Scientist: An arginine reaching out from a helix stands out at this site, beside a strip of nonpolar side chains. The target is a two-component system response regulator from Myxococcales, possibly just one domain of it.

The target sequence: MSEKTVLIVDDDATFRQVLAGSLRRRGFKVLVAGSVEEGISEAEAWKPDYATVDLVMPGGGLALVEALVQSWPDMRVVVLTGFGSIATAVRAVKLGAVQYLTKPATAAQICAAFLDEEPPEEPAASAEPQNLSLDVLEWEHLQRVLDETGGNVSEAARRLDMHRRTLQRKLRRGAPHEGDRPLSEGGARSK

The starting minibinder, 63 residues long: SPREEKKRRLIAELTRKFIDHVKEQLEKAKKAGGDPKVLREVIYAIDDQYIPYVYYVKKVENL

Predicted complex (target, then binder):
Amino acid sequence: MSEKTVLIVDDDATFRQVLAGSLRRRGFKVLVAGSVEEGISEAEAWKPDYATVDLVMPGGGLALVEALVQSWPDMRVVVLTGFGSIATAVRAVKLGAVQYLTKPATAAQICAAFLDEEPPEEPAASAEPQNLSLDVLEWEHLQRVLDETGGNVSEAARRLDMHRRTLQRKLRRGAPHEGDRPLSEGGARSK
Amino acid sequence: SPREEKKRRLIAELTRKFIDHVKEQLEKAKKAGGDPKVLREVIYAIDDQYIPYVYYVKKVENL
């Protein structure tokens, strides 16, 4: 009875280690890689049963998914992505990934995806801080409204119920850090 | 600075929510009296909140 092996490919060392610990506690043998190149090397050496691939990595997470699926077609690859990368995640599934999940994905959600099982209910929304989501949600909302108006800043500001100068200042500041993920609104009551 | 104060407040909120979750899970374990199934569930529940906690703290630090 062989122990199932998971390869985690993610350039975020802290996230990689925490996820690895959780999967090991669930009974997996876990290999880690911090880059596309390391991911290929570990896959060649160990031929894991499962892999998670972060799409937002230097060197191209999507290219890694393609290489893994083509070289080891029995490997079940789950993609982890930021919320704004849905088109890329769909492309990864078309290349042969079995599922995509938005970060931060839990070990329970990842295991369910590996097995084509119904994922557990999302962690209670109260576990997510509402204040963290404001900057990311605001930026995504600004971008959606601006797109809906065809780039018309005056009309976008009007729809957002803010002064044009305020919107222009926010647009000059730019996006939150790369790899940011929009947070779902918590179920906690607001005061 | 206002930005650094906002970062500290967000991290404190993340930490408070995680600690409250751990306390809740430890009470569940106490009530179960060492039942191995419940202890395993508690460990998994803590892990499944620790992963997003670490992820979001890093996002706030990088703002």
């Amino acid at each position: 009875m062989s122990e199932k092996t998971v390869l985690i490919v993610d350039d975020d060392a802290t996230f990689r280690q925490v996820l690895a610990g959780s999967l090991r506690r669930r009974g997996f043998k876990v290999l880690v890689a911090g880059s596309v190149e390391e991911g290929i090397s570990e896959a060649e050496a160990w031929k894991p049963d499962y892999a998670t691939v972060d799409l937002v990595m230097p060197g191209g997470g999507l290219a890694l998914v393609e290489a893994l699926v083509q070289s080891w077609p029995d490997m079940r690859v789950v993609v982890l992505t930021g919320f704004g990368s849905i088109a890329t995640a769909v492309r990864a599934v078309k290349l042969g990934a079995v599922q995509y999940l938005t970060k931060p994905a839990t070990a329970a959600q990842i295991c369910a995806a590996f097995l084509d099982e119904e994922p557990p209910e999302e962690p209670a929304a109260s576990a997510e801080p509402q204040n963290l989501s404001l900057d990311v949600l605001e930026w995504e909302h600004l971008q959606r409204v601006l797109d809906e108006t065809g780039g018309n800043v005056s009309e976008a500001a009007r729809r957002l119920d803010m002064h044009r100068r305020t919107l222009q200042r926010k647009l000059r500041r730019g996006a939150p850090h790369e790899g940011d993920r929009p947070l779902s609104e918590g179920g906690a009551r607001s005061k | 600075s206002p930005r650094e104060e906002k970062k500290r407040r967000l991290i404190a909120e993340l930490t408070r929510k995680f600690i409250d979750h751990v306390k809740e899970q430890l009470e569940k374990a106490k009530k179960a009296g060492g039942d191995p199934k419940v202890l395993r569930e508690v460990i998994y529940a803590i892990d499944d909140q620790y992963i997003p906690y670490v992820y979001y703290v890093k996002k706030v630090e990088n703002l």

Colleague: That arginine is the target's Arg26, and the strip includes Phe15, Val18 and Leu19. The binder lays its second helix across them. Every structure and effect here comes from comparing computed models, not from measurement.

Scientist: The first design makes Leu14→Tyr in the binder's first helix and Asp47→Leu in its second. Leu14 has no steady target contact, while Asp47 rests on the target's Ser22 and forms a salt bridge with Arg25. I need something at least as good as the parent sequence, the best so far. Is this predicted to clear that bar?

Colleague: No, it falls far short, and no reliable complex emerges. Leucine cannot pair with arginine, a plausible cause, though Tyr14 may contribute.

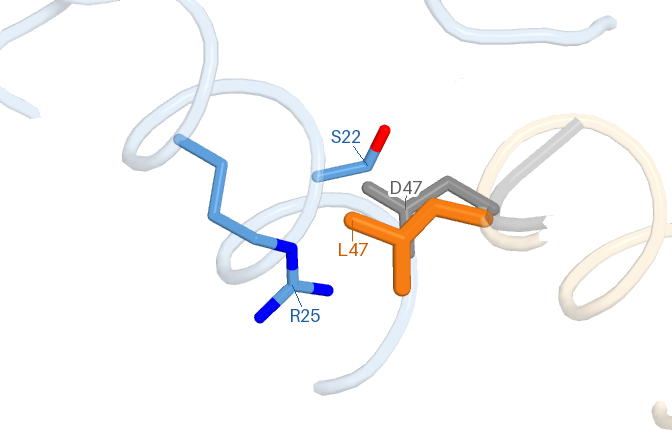
Asp47→Leu overlaid on the earlier pose near Ser22 and Arg25, with the old side chain gray, the new one orange and target residues blue. The close-ups each come from a single predicted structure, whose polar contacts are dashed; the discussion ignores those that don't recur across predictions.

Scientist: Take Lys59→Gln in the second helix and Leu63→Met at the binder's tip. Neither old residue contacts the target steadily. Is this a poorer binder in the model?

Colleague: No, an equivalent one, so the parent stays. Gln59 remains free and Met63 grazes the target's Glu140. The binder shifts, and its Val54 leaves Val18. These positions seem peripheral.

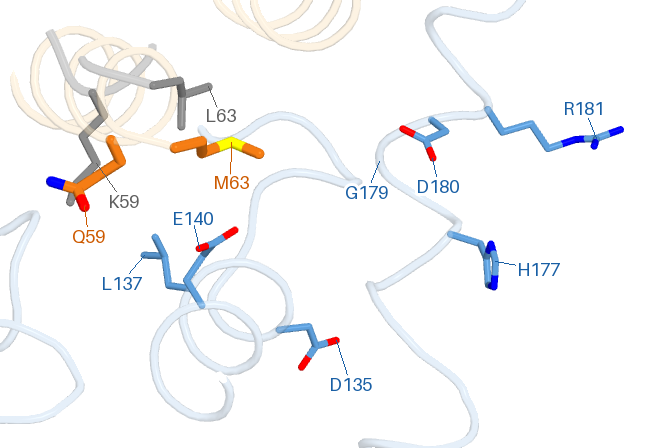
Lys59→Gln and Leu63→Met, with target residues including Leu137 and Glu140.

Scientist: Lys6→Leu in the first helix and Gln49→Glu in the second also replace residues without steady partners. Does the design lose predicted affinity?

Colleague: No, it is preserved, and the parent stays. The binder repositions, but Leu6 finds no partner and Glu49 only brushes the target's Pro123 and Ala125, probably too lightly to matter.

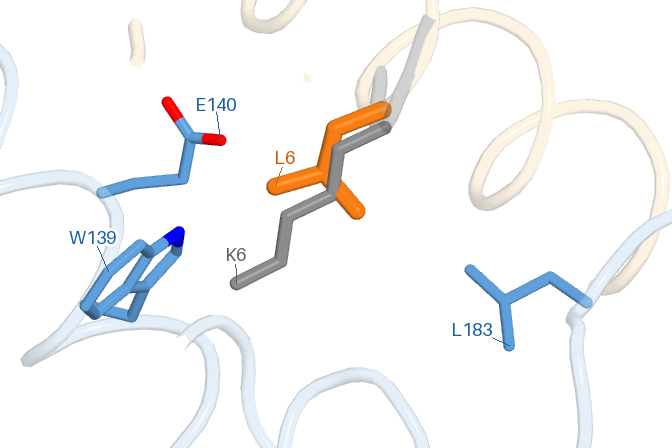
Lys6→Leu near Trp139, Glu140 and Leu183, with the old binder overlaid on the new pose.

Scientist: What about Leu10→Phe in the first helix and Ile43→Pro in the second? Leu10 has no steady contact, and Ile43 skims the target's Arg25. Do they weaken modelled binding?

Colleague: Yes, and the binder's placement becomes uncertain. Proline lacks the backbone hydrogen a helix needs, so it may distort the binding helix, but Phe10 could share the blame.

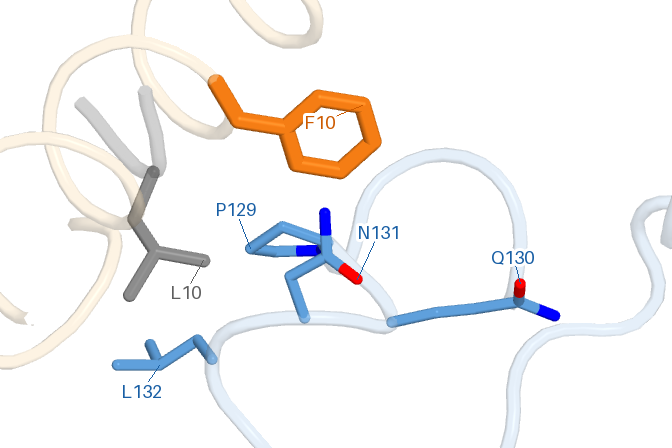
Leu10→Phe overlaid on the earlier pose, near Pro129, Gln130, Asn131 and Leu132.

Scientist: Leu10→Ile and Glu13→Asp alter two first-helix residues with no lasting target contact. Suppose I claim better predicted binding. Agree or disagree?

Colleague: Disagree; it's about equal, and the parent stays. In a shifted arrangement, Ile10 brushes the target's Leu137 and His141, while Asp13 stays free. Both substitutions conserve the chemistry, which may explain the tolerance.

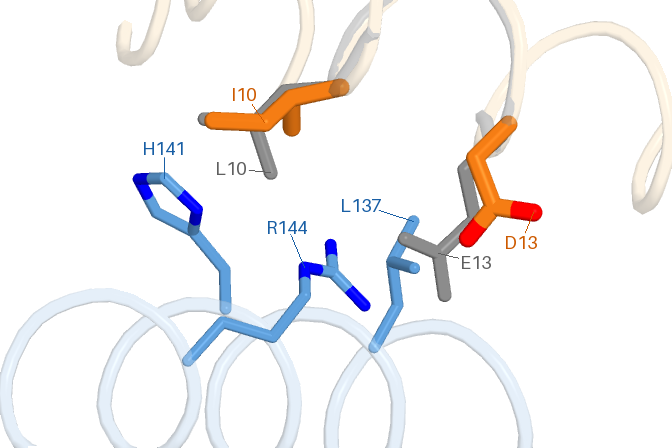
Leu10→Ile and Glu13→Asp near Leu137, His141 and Arg144, with the old binder overlaid on the new pose.

Scientist: Now Tyr44→Asp and Tyr55→Glu, both in the second helix. Tyr44 lies against the target's Arg26, and Tyr55 against Lys103 and Pro104. Is predicted binding tighter or looser?

Colleague: Much looser, with no dependable docking. Acids might seem suited to arginine and lysine, but the rings probably supply broad contact that small charged groups cannot. The two effects can't be separated here.

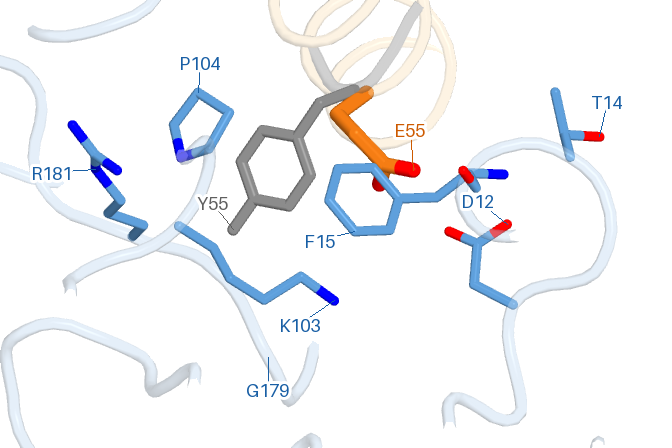
Tyr55→Glu overlaid on the earlier pose, with target residues including Lys103 and Pro104.

Scientist: In the same helix, try Asp48→Met and Tyr56→Val. Asp48 pairs with the target's Arg26 and touches Thr106, and Tyr56 meets Pro104 and Leu183. Is the design expected to match the parent sequence?

Colleague: No, it falls well below, and the model cannot place it with confidence. A salt bridge and a large ring go together, and either loss could be responsible.

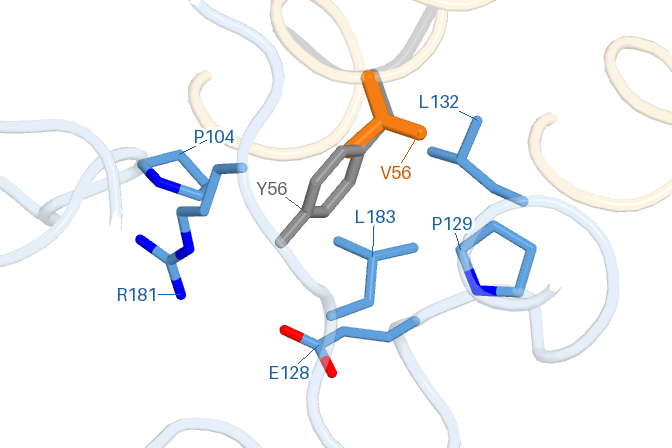
Tyr56→Val overlaid on the earlier pose, with target residues including Pro104 and Leu183.

Scientist: Tyr50→Phe changes a second-helix residue that sits against the target's Val18. Is this predicted to be a poorer binder?

Colleague: No, a better one, and it becomes the parent sequence. Phe50 still meets Val18. As the binder shifts, its Asp47 gains a hydrogen bond to Ser22, and its Pro52 reaches Ala124 and Ala127. A ring without a hydroxyl probably suits this nonpolar spot better.

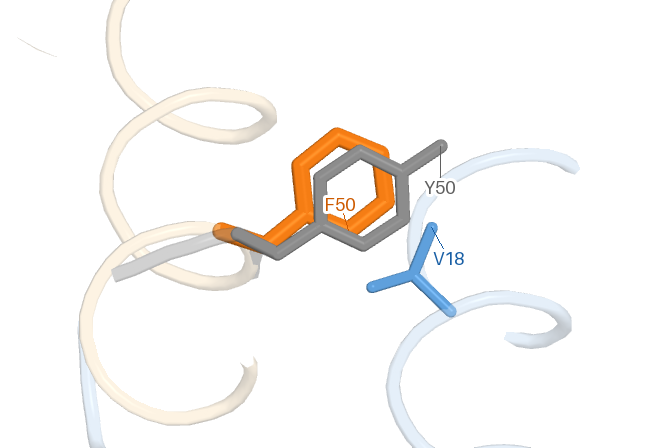
Tyr50→Phe beside the target's Val18.

Scientist: On that parent, Tyr44→Leu replaces the ring lying against the target's Arg26. Is affinity lost in the model?

Colleague: Yes, so Tyr44 stays. Leucine still touches Arg26, but the binder moves. Its Asp47 presses against Arg25 and loses the Ser22 hydrogen bond, and its Pro52 leaves Ala124. An aromatic face can attract arginine's flat, charged end, which leucine presumably fails to replace.

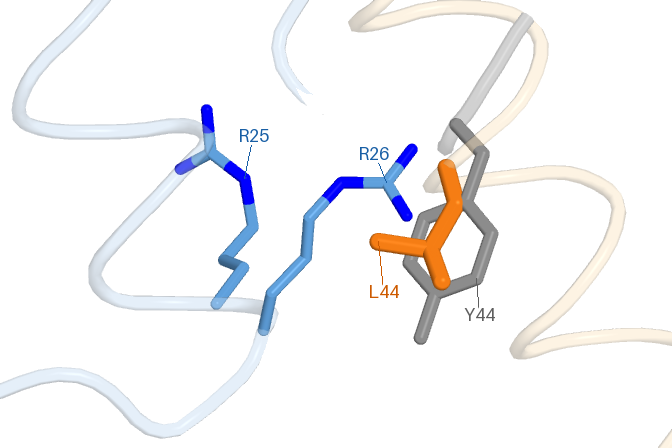
Tyr44→Leu near the target's Arg25 and Arg26.

Scientist: Consider Gln49→Tyr with Pro52→Ile, in the second helix. Gln49 now hydrogen-bonds to the backbone of the target's Pro123, and Pro52 touches Pro104, Ala124 and Ala127. Do they weaken predicted binding?

Colleague: No, they strengthen it, and both enter the parent sequence. Tyr49 rests on Ala127, while Ile52 keeps proline's partners and adds Thr106. The binder's Asp48 gains a hydrogen bond to the Ala107 backbone, though Asp47 loses its bond to Ser22. Added nonpolar contact and a more regular helix are both plausible reasons, and neither substitution can take sole credit.

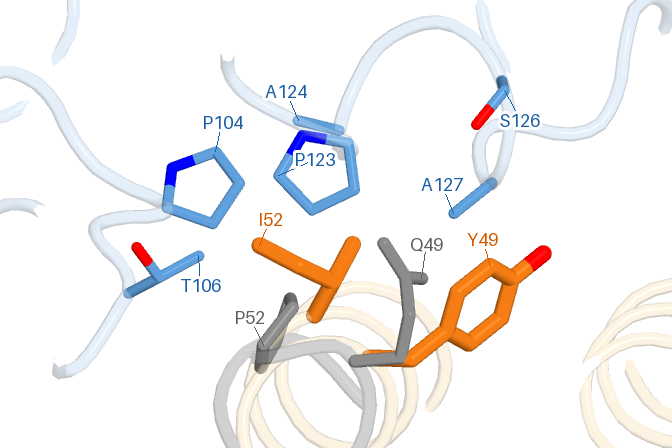
Gln49→Tyr and Pro52→Ile, with target residues including Pro104, Thr106, Pro123 and Ala127.

Scientist: Leu63→Met comes alone now, at a tip still free of the target. If I say it's predicted to bind better, do you agree?

Colleague: I disagree; it's about level, so Leu63 stays. Met63 finds no steady partner, which probably explains the indifference, although the binder shifts and its Ile51 leaves Val18.

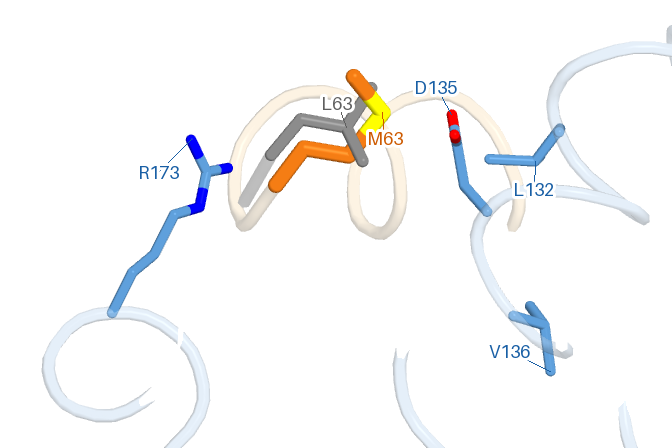
Leu63→Met near Leu132, Asp135, Val136 and Arg173.

Scientist: Then Asp48→Asn, with Asn62→Val near the second helix's end. Asp48 pairs with the target's Arg26, touches Thr106 and hydrogen-bonds to the Ala107 and Ala108 backbone. Asn62 grazes Gly174 and Ala175. Tighter or looser, as modelled?

Colleague: Far looser, with no trustworthy complex. Asparagine keeps the shape but drops the charge, so I suspect the lost salt bridge, though Val62 isn't cleared.

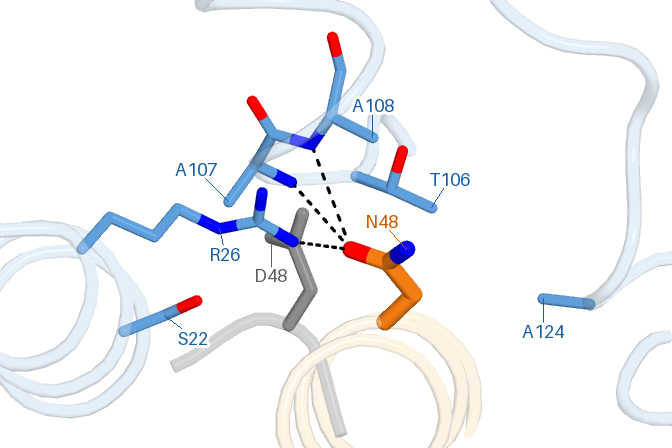
Asp48→Asn, with target residues including Arg26, Thr106, Ala107 and Ala108.

Scientist: Tyr44→Glu and Asp48→Glu alter both of those partners of the target's Arg26. Is this expected to be at least as good as the parent sequence?

Colleague: No, it is far worse, and its position is unresolved. Glu48 keeps the charge but may be too long to meet both the arginine and the backbone. Losing the Tyr44 ring could also account for it.

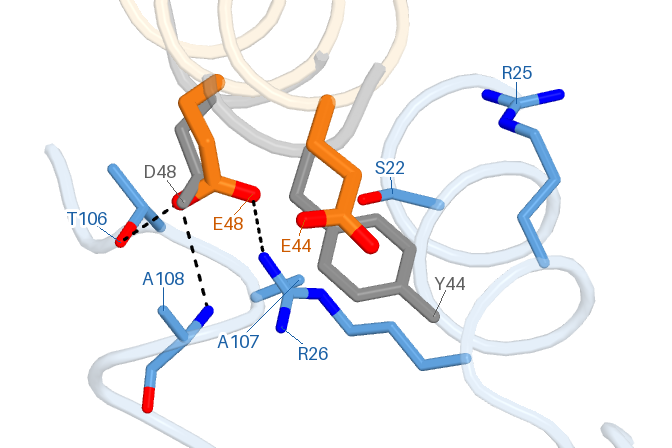
Tyr44→Glu and Asp48→Glu, with target residues including Arg25, Arg26 and Ala107.

Scientist: Tyr55→Ser replaces a residue that lies along the target's Lys103 and Pro104 and now hydrogen-bonds to Glu140. A poorer binder, by prediction?

Colleague: Yes, much poorer, with no convincing binding mode. Serine keeps a hydroxyl but has neither the reach nor the flat surface. The earlier design containing Glu55 also fits a need for the ring.

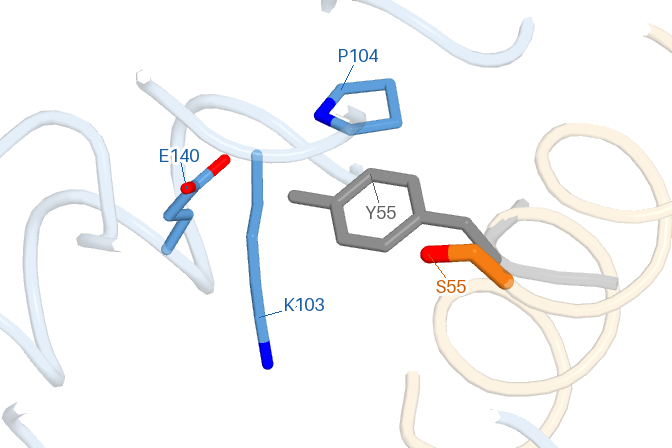
Tyr55→Ser overlaid on the earlier pose, near Lys103, Pro104 and Glu140.

Scientist: Asp47→Tyr changes the residue that touches the target's Ser22 and pairs with Arg25. Does computed affinity drop?

Colleague: Yes, sharply, and no reliable arrangement appears. Tyrosine removes the charge and may crowd the target's helix. Together with the design containing Leu47, that suggests a small acid belongs here.

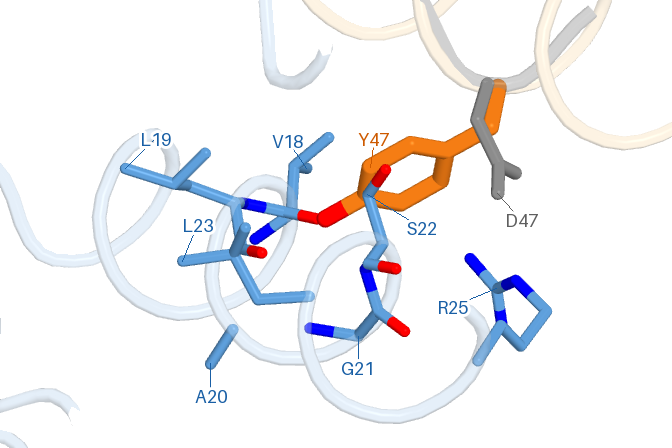
Asp47→Tyr overlaid on the earlier pose, with target residues including Ser22 and Arg25.

Scientist: Take Lys6→Tyr with Lys59→Gln. In this parent, Lys6 forms a salt bridge with the target's Asp135, and Lys59 leans on Val136. Do they weaken modelled binding?

Colleague: No, they strengthen it, and both are kept. Tyr6 only brushes Glu138, Gln59 has no steady partner, and the binder shifts so that its Ile51 leaves Thr106. These contacts don't explain the gain, and neither substitution is tested alone.

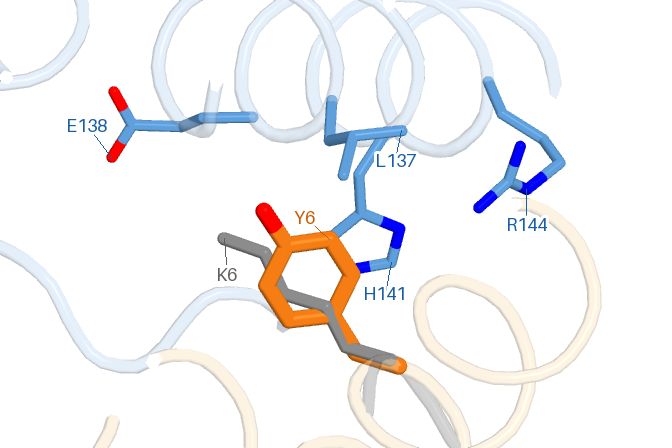
Lys6→Tyr near Leu137, Glu138, His141 and Arg144, with the old binder overlaid on the new pose.

Scientist: Which design is best overall?

Colleague: That one, carrying Lys6→Tyr, Gln49→Tyr, Tyr50→Phe, Pro52→Ile and Lys59→Gln. It is predicted to bind far better than the start, with a confidently modelled interface.

Its sequence: SPREEYKRRLIAELTRKFIDHVKEQLEKAKKAGGDPKVLREVIYAIDDYFIIYVYYVKQVENL

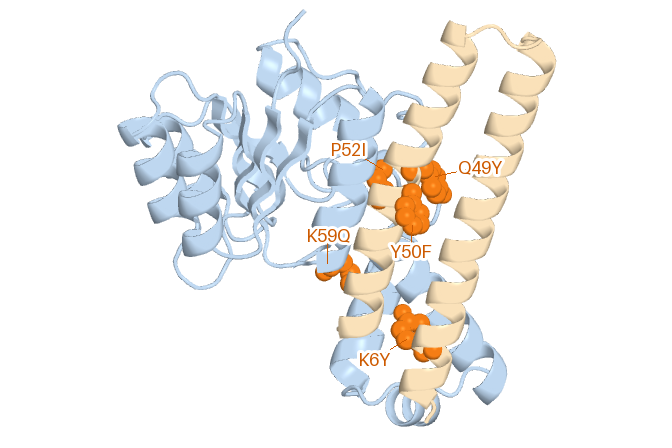
The whole final complex, with the target pale blue, the binder pale orange and side chains that differ from the start as orange spheres.

Scientist: So what does this target want from a binder?

Colleague: The predictions favor a second helix with two short acids, Asp47 facing the target's Arg25 and Asp48 facing Arg26 and the Ala107 backbone. The case for Asp48 rests on paired substitutions. They also favor aromatic rings: Tyr44 against Arg26, Phe50 against Val18, and Tyr55 against Lys103 and Pro104. Tyr49 and Ile52, favored as a pair, cover the target's loops at Ala127 and Pro129 and at Pro104 and Thr106, with the binder's Tyr56 alongside.

The binder's Ile51 fills the nonpolar strip, its Val54 meets Thr14, and its Lys58 pairs with Asp12, though none of these three is varied. The first helix adds Leu10 against the target's Leu137 and Leu14 against Leu132, while the binder's tip seems tolerant. The predictions argue against neutralizing or enlarging the two aspartates, trading the interface rings for smaller or acidic side chains and, more tentatively, putting proline in the binding helix.